Side-chain edits at the interface of a minibinder and a winged helix protein

The starting design was a helical minibinder of 91 residues, modelled with its first helix lying against the target, an ArnR1-like winged helix-turn-helix domain-containing protein from Nitrosopumilus sp.

Target sequence: MSGKKKIKRVDLDILERVVDTLYDLGSAKRTVISRNANMSYDKCIKYLDYLESSGFAKQEIDENGFTIFSLTSVGINMAKKKLMPKFEHNNSINEIVIGSVLA

Starting design: SVLPDLRINFLKFQIAIDNGEKDKKKLERMGDKGEKYINELSKQRQSDEVKELKKEFKKLLKVVDEDDPDEDKVEKLIKKITKLLNKILKQ

Modelled complex:
């Protein structure tokens, strides 16, 4: 939060992509999240920090000492509220679109 | 409960402010929507945190409406409101 890498301009599409990625993964290391979200590690960390400071994500240390992130209950609600139009955005009909994680 | 909708609406408002949204009417509409959610929350829950949230949100609206908003004051208000919302969400 204070003194950390600060996003100069928040891109809502990128923010939603990180939220959707966490929703799909449940919980994951930062490198796994950045890879699955198709973004650079540095950009991913900035958005994860933004989500955590806003109360949409949380971080923990796993049994191996690695930082993992997951959605809070509010973050899960955000992911669910956006799900209706996602398959249309990717022009995918076969329901393998990542954004269809309603459960 | 209006609490999840209020929190998401505030996130959108925060993003618009942080991005330097120049459309004053758009900011006003977003702020008014946030106030409507807070007023509805006040009907559902009578707590010191909700009373404080209402006060701090009104302060934020006033600062954002100024011709040249004080960025430090805006940042402090957003942080305080975020802490209040997170506390209320835990209850």
């Amino acid at each position: 939060m204070s003194g950390k890498k600060k996003i100069k301009r928040v891109d809502l599409d990128i923010l939603e992509r990180v939220v959707d990625t966490l929703y799909d993964l449940g919980s994951a290391k930062r490198t796994v999240i950045s890879r699955n979200a198709n973004m650079s590690y540095d950009k991913c960390i900035k958005y994860l920090d933004y989500l955590e400071s806003s109360g949409f994500a949380k971080q923990e240390i796993d049994e191996n000492g690695f930082t993992i992130f997951s959605l809070t209950s509010v973050g899960i609600n955000m992911a669910k509220k956006k799900l209706m139009p996602k398959f249309e955005h990717n022009n995918s009909i076969n329901e393998i679109v990542i954004g269809s994680v309603l459960a | 409960s209006v609490l999840p909708d209020l929190r998401i609406n505030f996130l959108k408002f925060q993003i618009a402010i942080d991005n330097g949204e120049k459309d004053k009417k758009k900011l006003e509409r977003m702020g008014d929507k946030g106030e409507k959610y807070i007023n509805e929350l006040s009907k559902q829950r009578q707590s010191d945190e909700v009373k404080e949230l209402k006060k701090e949100f009104k302060k934020l609206l006033k600062v954002v409406d100024e011709d040249d908003p004080d960025e430090d004051k805006v940042e402090k208000l957003i942080k305080k409101i975020t802490k209040l919302l997170n506390k209320i969400l835990k209850q």

Binder Ile8 and Leu11 rested on target Phe56 and Met78, and binder Ile15 on target Val10 and Tyr50. Around these nonpolar contacts, binder Asp5 formed a salt bridge with target Lys81, while binder Gln14 and Asp18 hydrogen-bonded to target Tyr50. Binder Arg7 and Asn19 bonded to the target backbone at Ser54 and Val10, respectively.

All structures were computed, and all outcomes came from comparing predicted interfaces rather than from measurement. Each variant was made from, and judged against, the best design so far, called the parent sequence.

The edit p.Pro4Asp was predicted to improve binding. In helix 1, proline had only leaned on target Asn77, whereas aspartate hydrogen-bonded to it and touched target Val74. The new bond may have outweighed the contacts lost between binder Arg7 and target Phe56, and binder Leu89 and target Val74. Asp4 was carried forward.

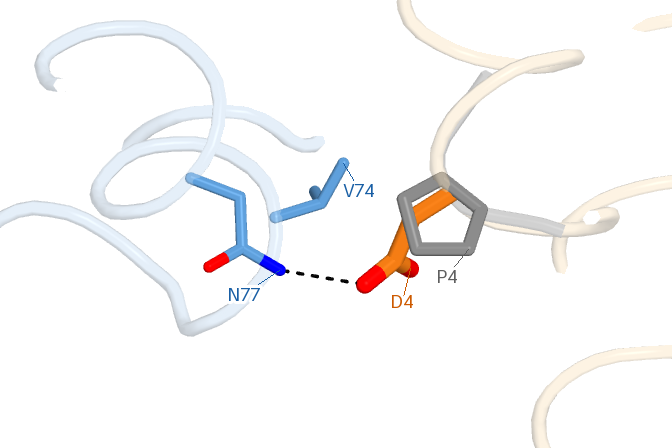
The edit p.Pro4Asp beside target Val74 and Asn77, with the old side chain gray, the new one orange and target residues blue. Each close-up shows one of several predicted models, with close polar atoms joined by dashes; only those that persist from model to model count as bonds in the text.

The variant p.Leu11Arg/p.Asn19Asp greatly underperformed in silico and could not be placed reliably on the target. Binder Leu11 had lain on target Phe56 and Met78, and binder Asn19 had bonded to the backbone of target Val10. Burying a charge or losing the amide's hydrogen-bond donor could each have been responsible.

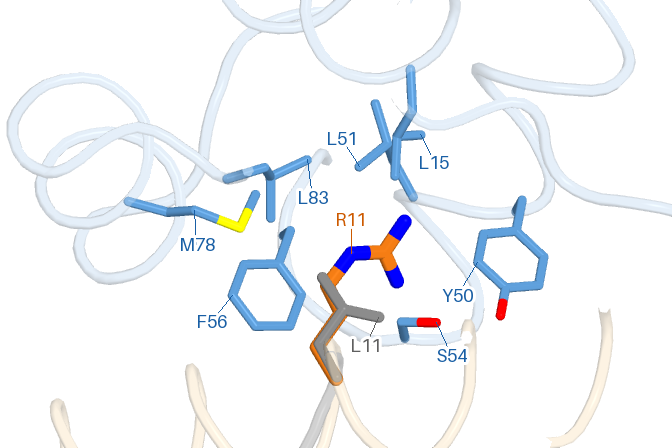
The edit p.Leu11Arg, overlaid on the parent pose, near target Tyr50, Phe56 and Met78.

Combining p.Asp5Glu/p.Leu11Gln/p.Ile15Met was expected to reduce affinity sharply, and no dependable pose emerged. The edits lengthened the acid paired with target Lys81, put an amide where leucine had met target Phe56 and Met78, and replaced the isoleucine on target Val10, Leu12 and Tyr50. Their effects could not be separated.

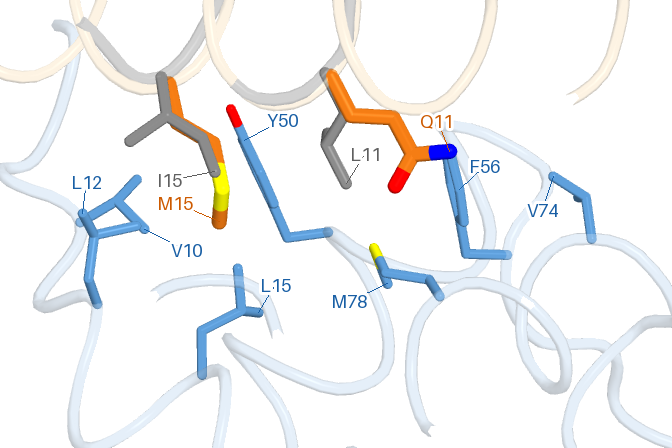
The edits p.Leu11Gln/p.Ile15Met, overlaid on the parent pose, near target Val10, Tyr50, Phe56 and Met78.

With p.Asp18Ile/p.Lys33Ile/p.Glu75Asp, the design outperformed the parent sequence in silico. Binder residue 18 exchanged its hydrogen bond to target Tyr50 for nonpolar packing, and binder Leu11 also reached that tyrosine. The other edits, in helices 2 and 4, made no lasting target contact, so Ile18 was the likeliest, though unproven, contributor. All three were kept.

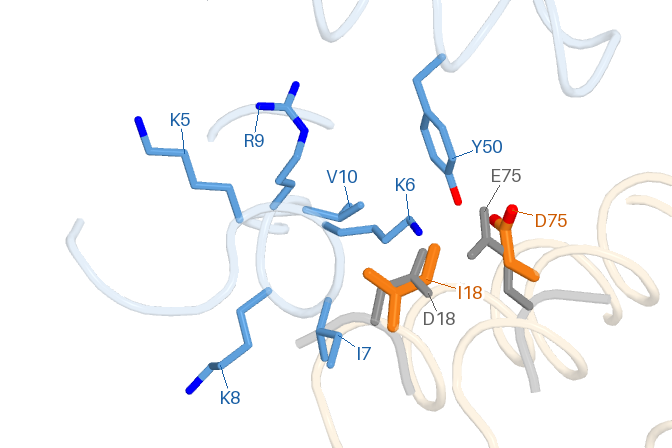
The edits p.Asp18Ile/p.Glu75Asp, shown with target Arg9, Val10 and Tyr50.

The pair p.Leu11Ser/p.Glu71Lys was predicted to impair binding severely, leaving the binder's placement uncertain. Binder Glu71 had no stable target contact, which pointed to position 11, where a small, polar serine would poorly cover target Tyr50, Phe56 and Met78.

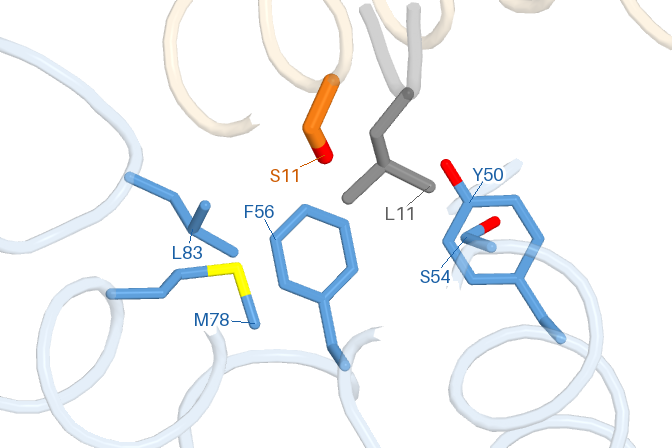
The edit p.Leu11Ser facing target Tyr50, Phe56 and Met78.

Introducing p.Asp4Tyr/p.Gln14Tyr/p.Ile18Phe was predicted to be very harmful. Aromatic rings replaced the hydrogen-bond partners of target Asn77 and Tyr50, as well as the isoleucine against Tyr50. Crowding was plausible, but there was no trustworthy pose to confirm it.

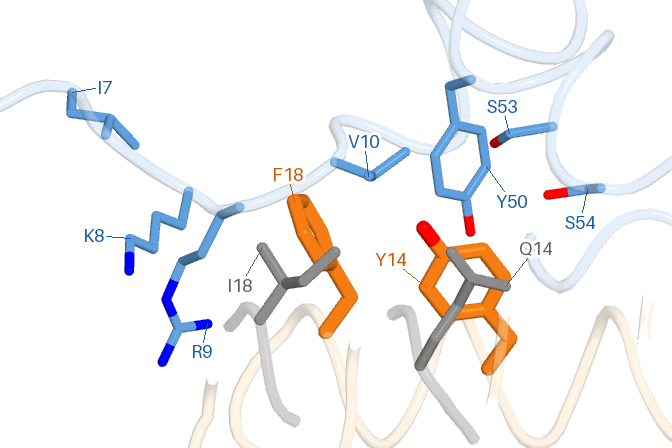
The edits p.Gln14Tyr/p.Ile18Phe near target Val10, Tyr50 and Ser54.

The variant p.Gln14Phe/p.Ile18Leu was predicted to diminish binding greatly, and its pose was unresolved. Both positions had faced target Tyr50. Phenylalanine could not reproduce glutamine's hydrogen bond, and leucine branches differently from isoleucine, so either might have spoiled the fit.

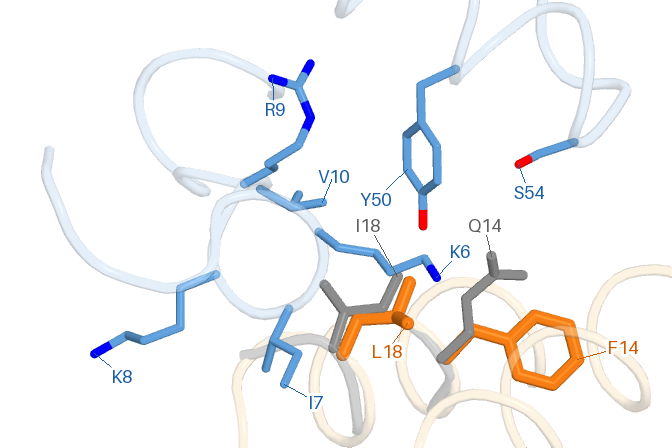
The edits p.Gln14Phe/p.Ile18Leu, overlaid on the parent pose, near target Arg9, Val10 and Tyr50.

Together, p.Lys12Leu/p.Gln14Asp were expected to enhance affinity. Binder Lys12 had touched target Leu83, whereas the new leucine met target Phe87, a suitably nonpolar partner. The shorter binder Asp14 preserved the hydrogen bond to target Tyr50. The binder also shifted, and its Ile18 gained contact with target Arg9. Neither edit could be credited alone, and both entered the parent sequence.

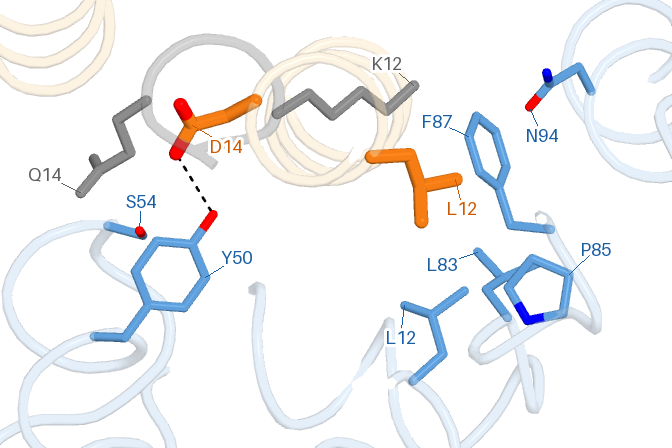
The edits p.Lys12Leu/p.Gln14Asp with target Tyr50, Leu83 and Phe87.

The variant p.Asp5Asn/p.Leu11Val/p.Leu12Pro underperformed in silico by a wide margin. Neutral binder Asn5 lost the salt bridge to target Lys81, and binder Val11 kept target Phe56 but not Tyr50 or Met78. Proline gave up target Phe87, only grazed target Ile93 and may have strained helix 1. Binder Ile15 also parted from target Tyr50.

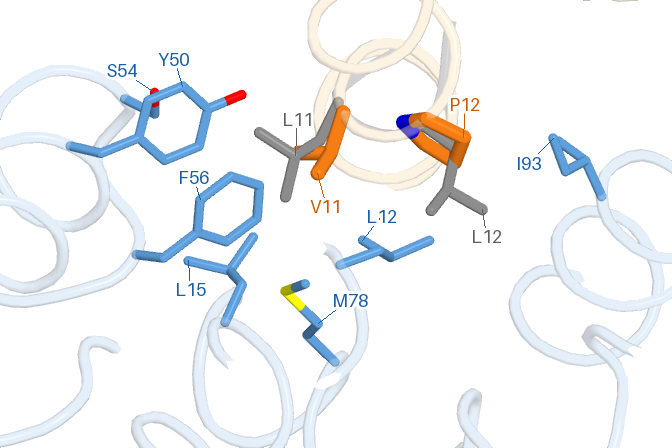
The edits p.Leu11Val/p.Leu12Pro near target Phe56, Met78 and Ile93.

For p.Asn9Gln/p.Leu11Ala, the prediction was strongly impaired binding. Binder residue 9 went from no regular contact to brushing target Val97, while alanine retained target Phe56 but lost Tyr50 and Met78. A methyl group was probably too short to span that surface.

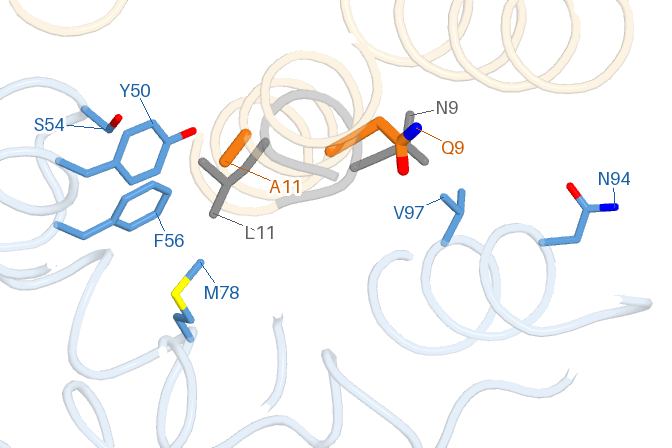
The edits p.Asn9Gln/p.Leu11Ala with target Tyr50, Phe56, Met78 and Val97.

The edit p.Ile81Val was predicted to be harmless but brought no clear gain, and it was not kept. Neither side chain at this helix 4 position engaged the target, and the contacts that changed along helix 1 had no evident net effect.

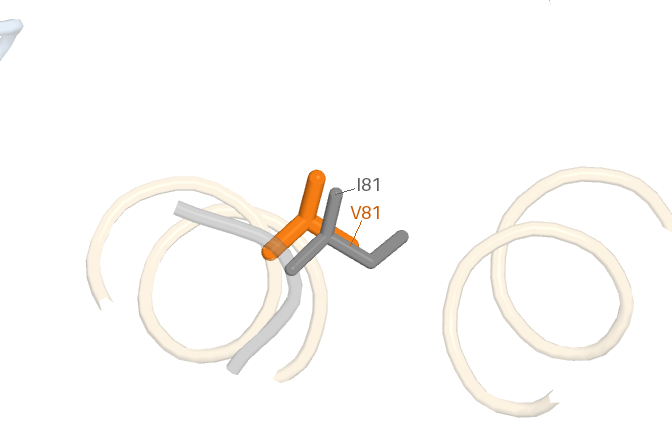
The edit p.Ile81Val, with no target residue near enough to draw.

The combination p.Arg45Met/p.Leu89Ala was predicted to boost binding and became the parent sequence. Neither binder position, 45 in a loop or 89 in helix 4, held a target contact before or after. Binder Thr82 newly met target Ser54, but the contacts did not clearly explain the gain.

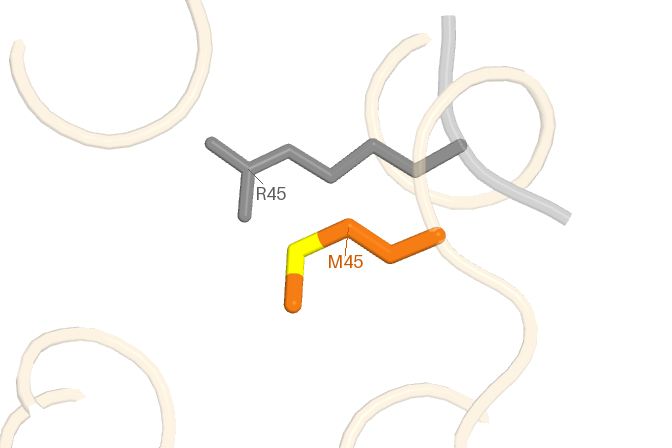
The edit p.Arg45Met, with no target residue within drawing range.

Applying p.Asp14Tyr/p.Ile33Val was expected to reduce affinity substantially. Binder Tyr14 still lay against target Tyr50 but lacked aspartate's hydrogen bond, and binder Ile18 lost target Arg9 and Tyr50, perhaps displaced by the ring. In binder helix 2, Ile33 had skimmed target Ile98, and valine's contacts with target Asn94 and Val97 apparently did not compensate.

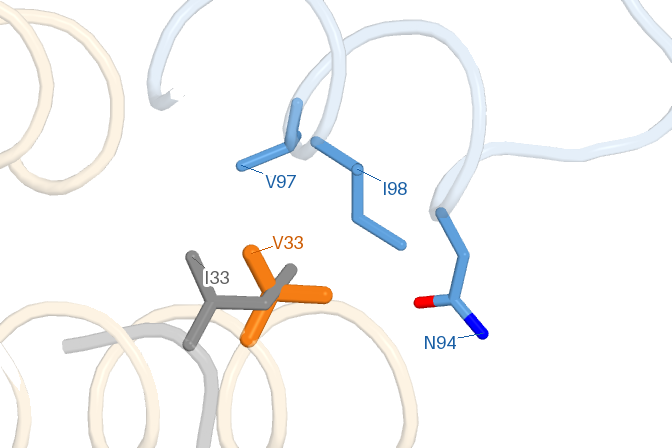
The edit p.Ile33Val beside target Asn94, Val97 and Ile98.

The variant p.Leu11Arg/p.Tyr37Arg was predicted to be highly harmful. In a shifted pose, binder Arg11 hydrogen-bonded to target Ser54 but lost target Met78, seemingly a poor trade on a nonpolar surface. Binder residue 37 gave up target Val101 for a glancing contact with target Ser100, and binder Ile18 left target Tyr50.

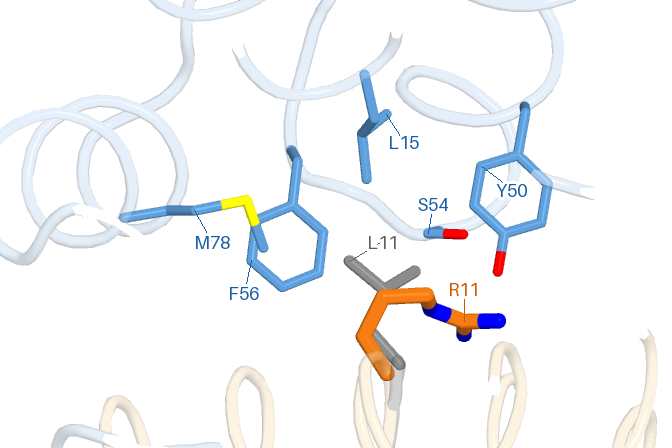
The edit p.Leu11Arg among target Tyr50, Ser54, Phe56 and Met78.

The charge reversals p.Lys76Glu/p.Lys79Asp left predicted binding essentially unchanged and were not retained. Both lay in helix 4, without persistent target contact in either form.

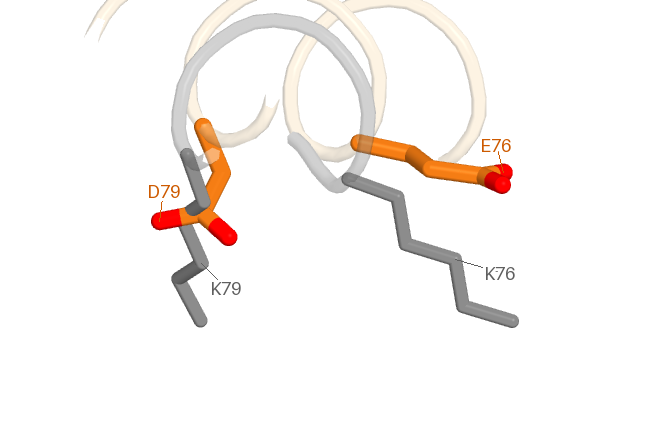
The edits p.Lys76Glu/p.Lys79Asp, with no target residue close enough to show.

The pair p.Ile8Trp/p.Ile15Trp heavily underperformed in silico and yielded no credible pose. Binder Ile8 had fitted against target Phe56, Met78 and Lys81, and binder Ile15 against target Val10, Leu12 and Tyr50. One or both sites probably lacked room for an indole ring.

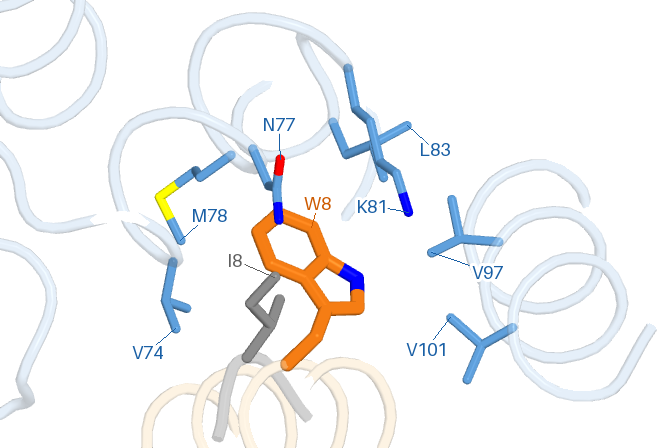
The edit p.Ile8Trp near target Val74, Asn77, Met78 and Lys81.

The variant p.Leu11Tyr/p.Leu12Phe was predicted to diminish binding markedly. Tyrosine kept leucine's partners and added target Leu15, Leu51 and Ser54. Phenylalanine turned a faint touch on target Leu12 into packing that extended to target Met78, Leu83, Met84 and Ile96. These wider contacts did not explain the loss, although the binder moved and its Thr82 left target Ser54, suggesting that the rings disturbed its seating.

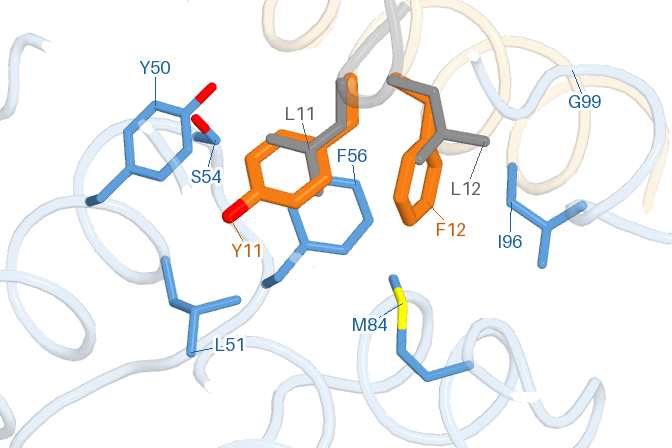
The edits p.Leu11Tyr/p.Leu12Phe with target Tyr50, Phe56, Met84 and Ile96.

With p.Leu11Gln/p.Lys26Asn, affinity was expected to be much reduced. Glutamine held target Tyr50 and Phe56 but lost Met78. Since binder residue 26, in helix 2, formed no stable target contact either way, the polar amide at position 11 was the probable cause.

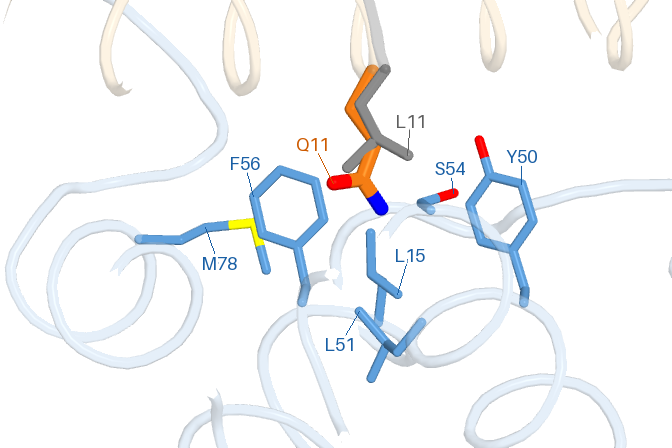
The edit p.Leu11Gln facing target Tyr50, Phe56 and Met78.

The variant p.Asp5Gln/p.Ile18Val/p.Asn86Phe was predicted to impair binding greatly. Binder Gln5 stayed on target Val101 but lost the salt bridge to target Lys81. The smaller binder Val18 lost target Tyr50 and only skimmed the target loop from Ile7 to Val10. Binder Phe86 sat more firmly than asparagine on target Ser53, Ser54 and Gly55, apparently without offsetting those losses.

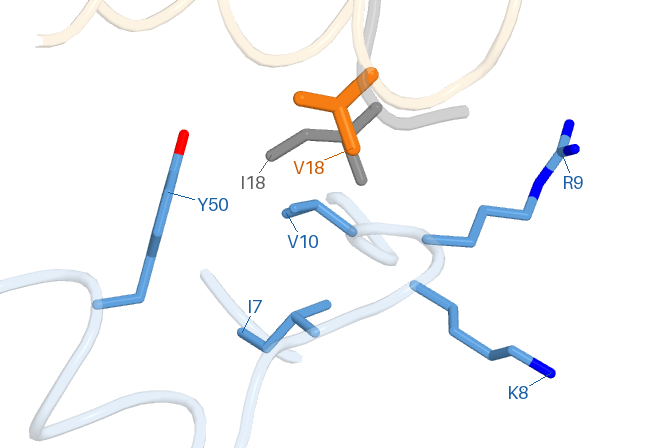
The edit p.Ile18Val near target Arg9, Val10 and Tyr50.

The best design overall carried p.Pro4Asp/p.Lys12Leu/p.Gln14Asp/p.Asp18Ile/p.Lys33Ile/p.Arg45Met/p.Glu75Asp/p.Leu89Ala. It far outperformed the starting design in silico, and its interface was predicted with confidence.

Final design: SVLDDLRINFLLFDIAIINGEKDKKKLERMGDIGEKYINELSKQMQSDEVKELKKEFKKLLKVVDEDDPDEDKVDKLIKKITKLLNKIAKQ

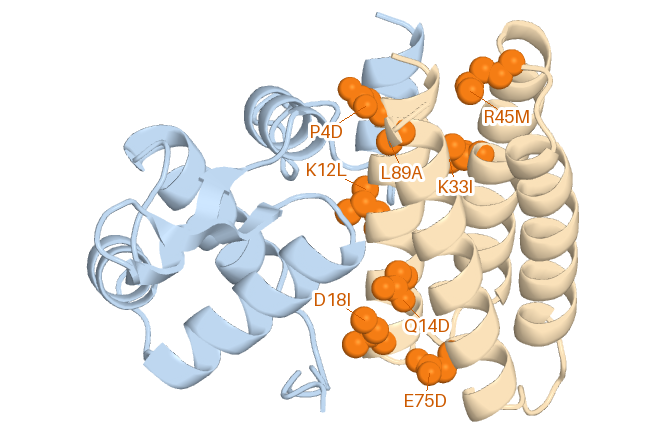
The final complex, with the target pale blue, the binder pale orange and side chains that differ from the start as orange spheres.

Taken together, the predictions favored an interface carried by binder helix 1, with medium-sized aliphatic side chains at its center: Ile8 and Leu11 on target Phe56 and Met78, and binder Ile15 and Ile18 on target Val10 and Tyr50. Support was strongest for binder Leu11. Every variant that made it smaller, polar, charged or aromatic fared far worse, although each also carried other edits.

Around that center, the predictions favored short polar side chains with specific partners: binder Asp4 with target Asn77, binder Asp5 with target Lys81, and binder Asp14 with target Tyr50. The best design also kept binder Asn19 on the backbone of target Val10 and had leucine at binder position 12. The binder changes to avoid, all inferred from combined edits, were replacing Leu11, neutralizing Asp5, putting proline in the middle of helix 1, and placing aromatic rings at positions 8, 14, 15 or 18.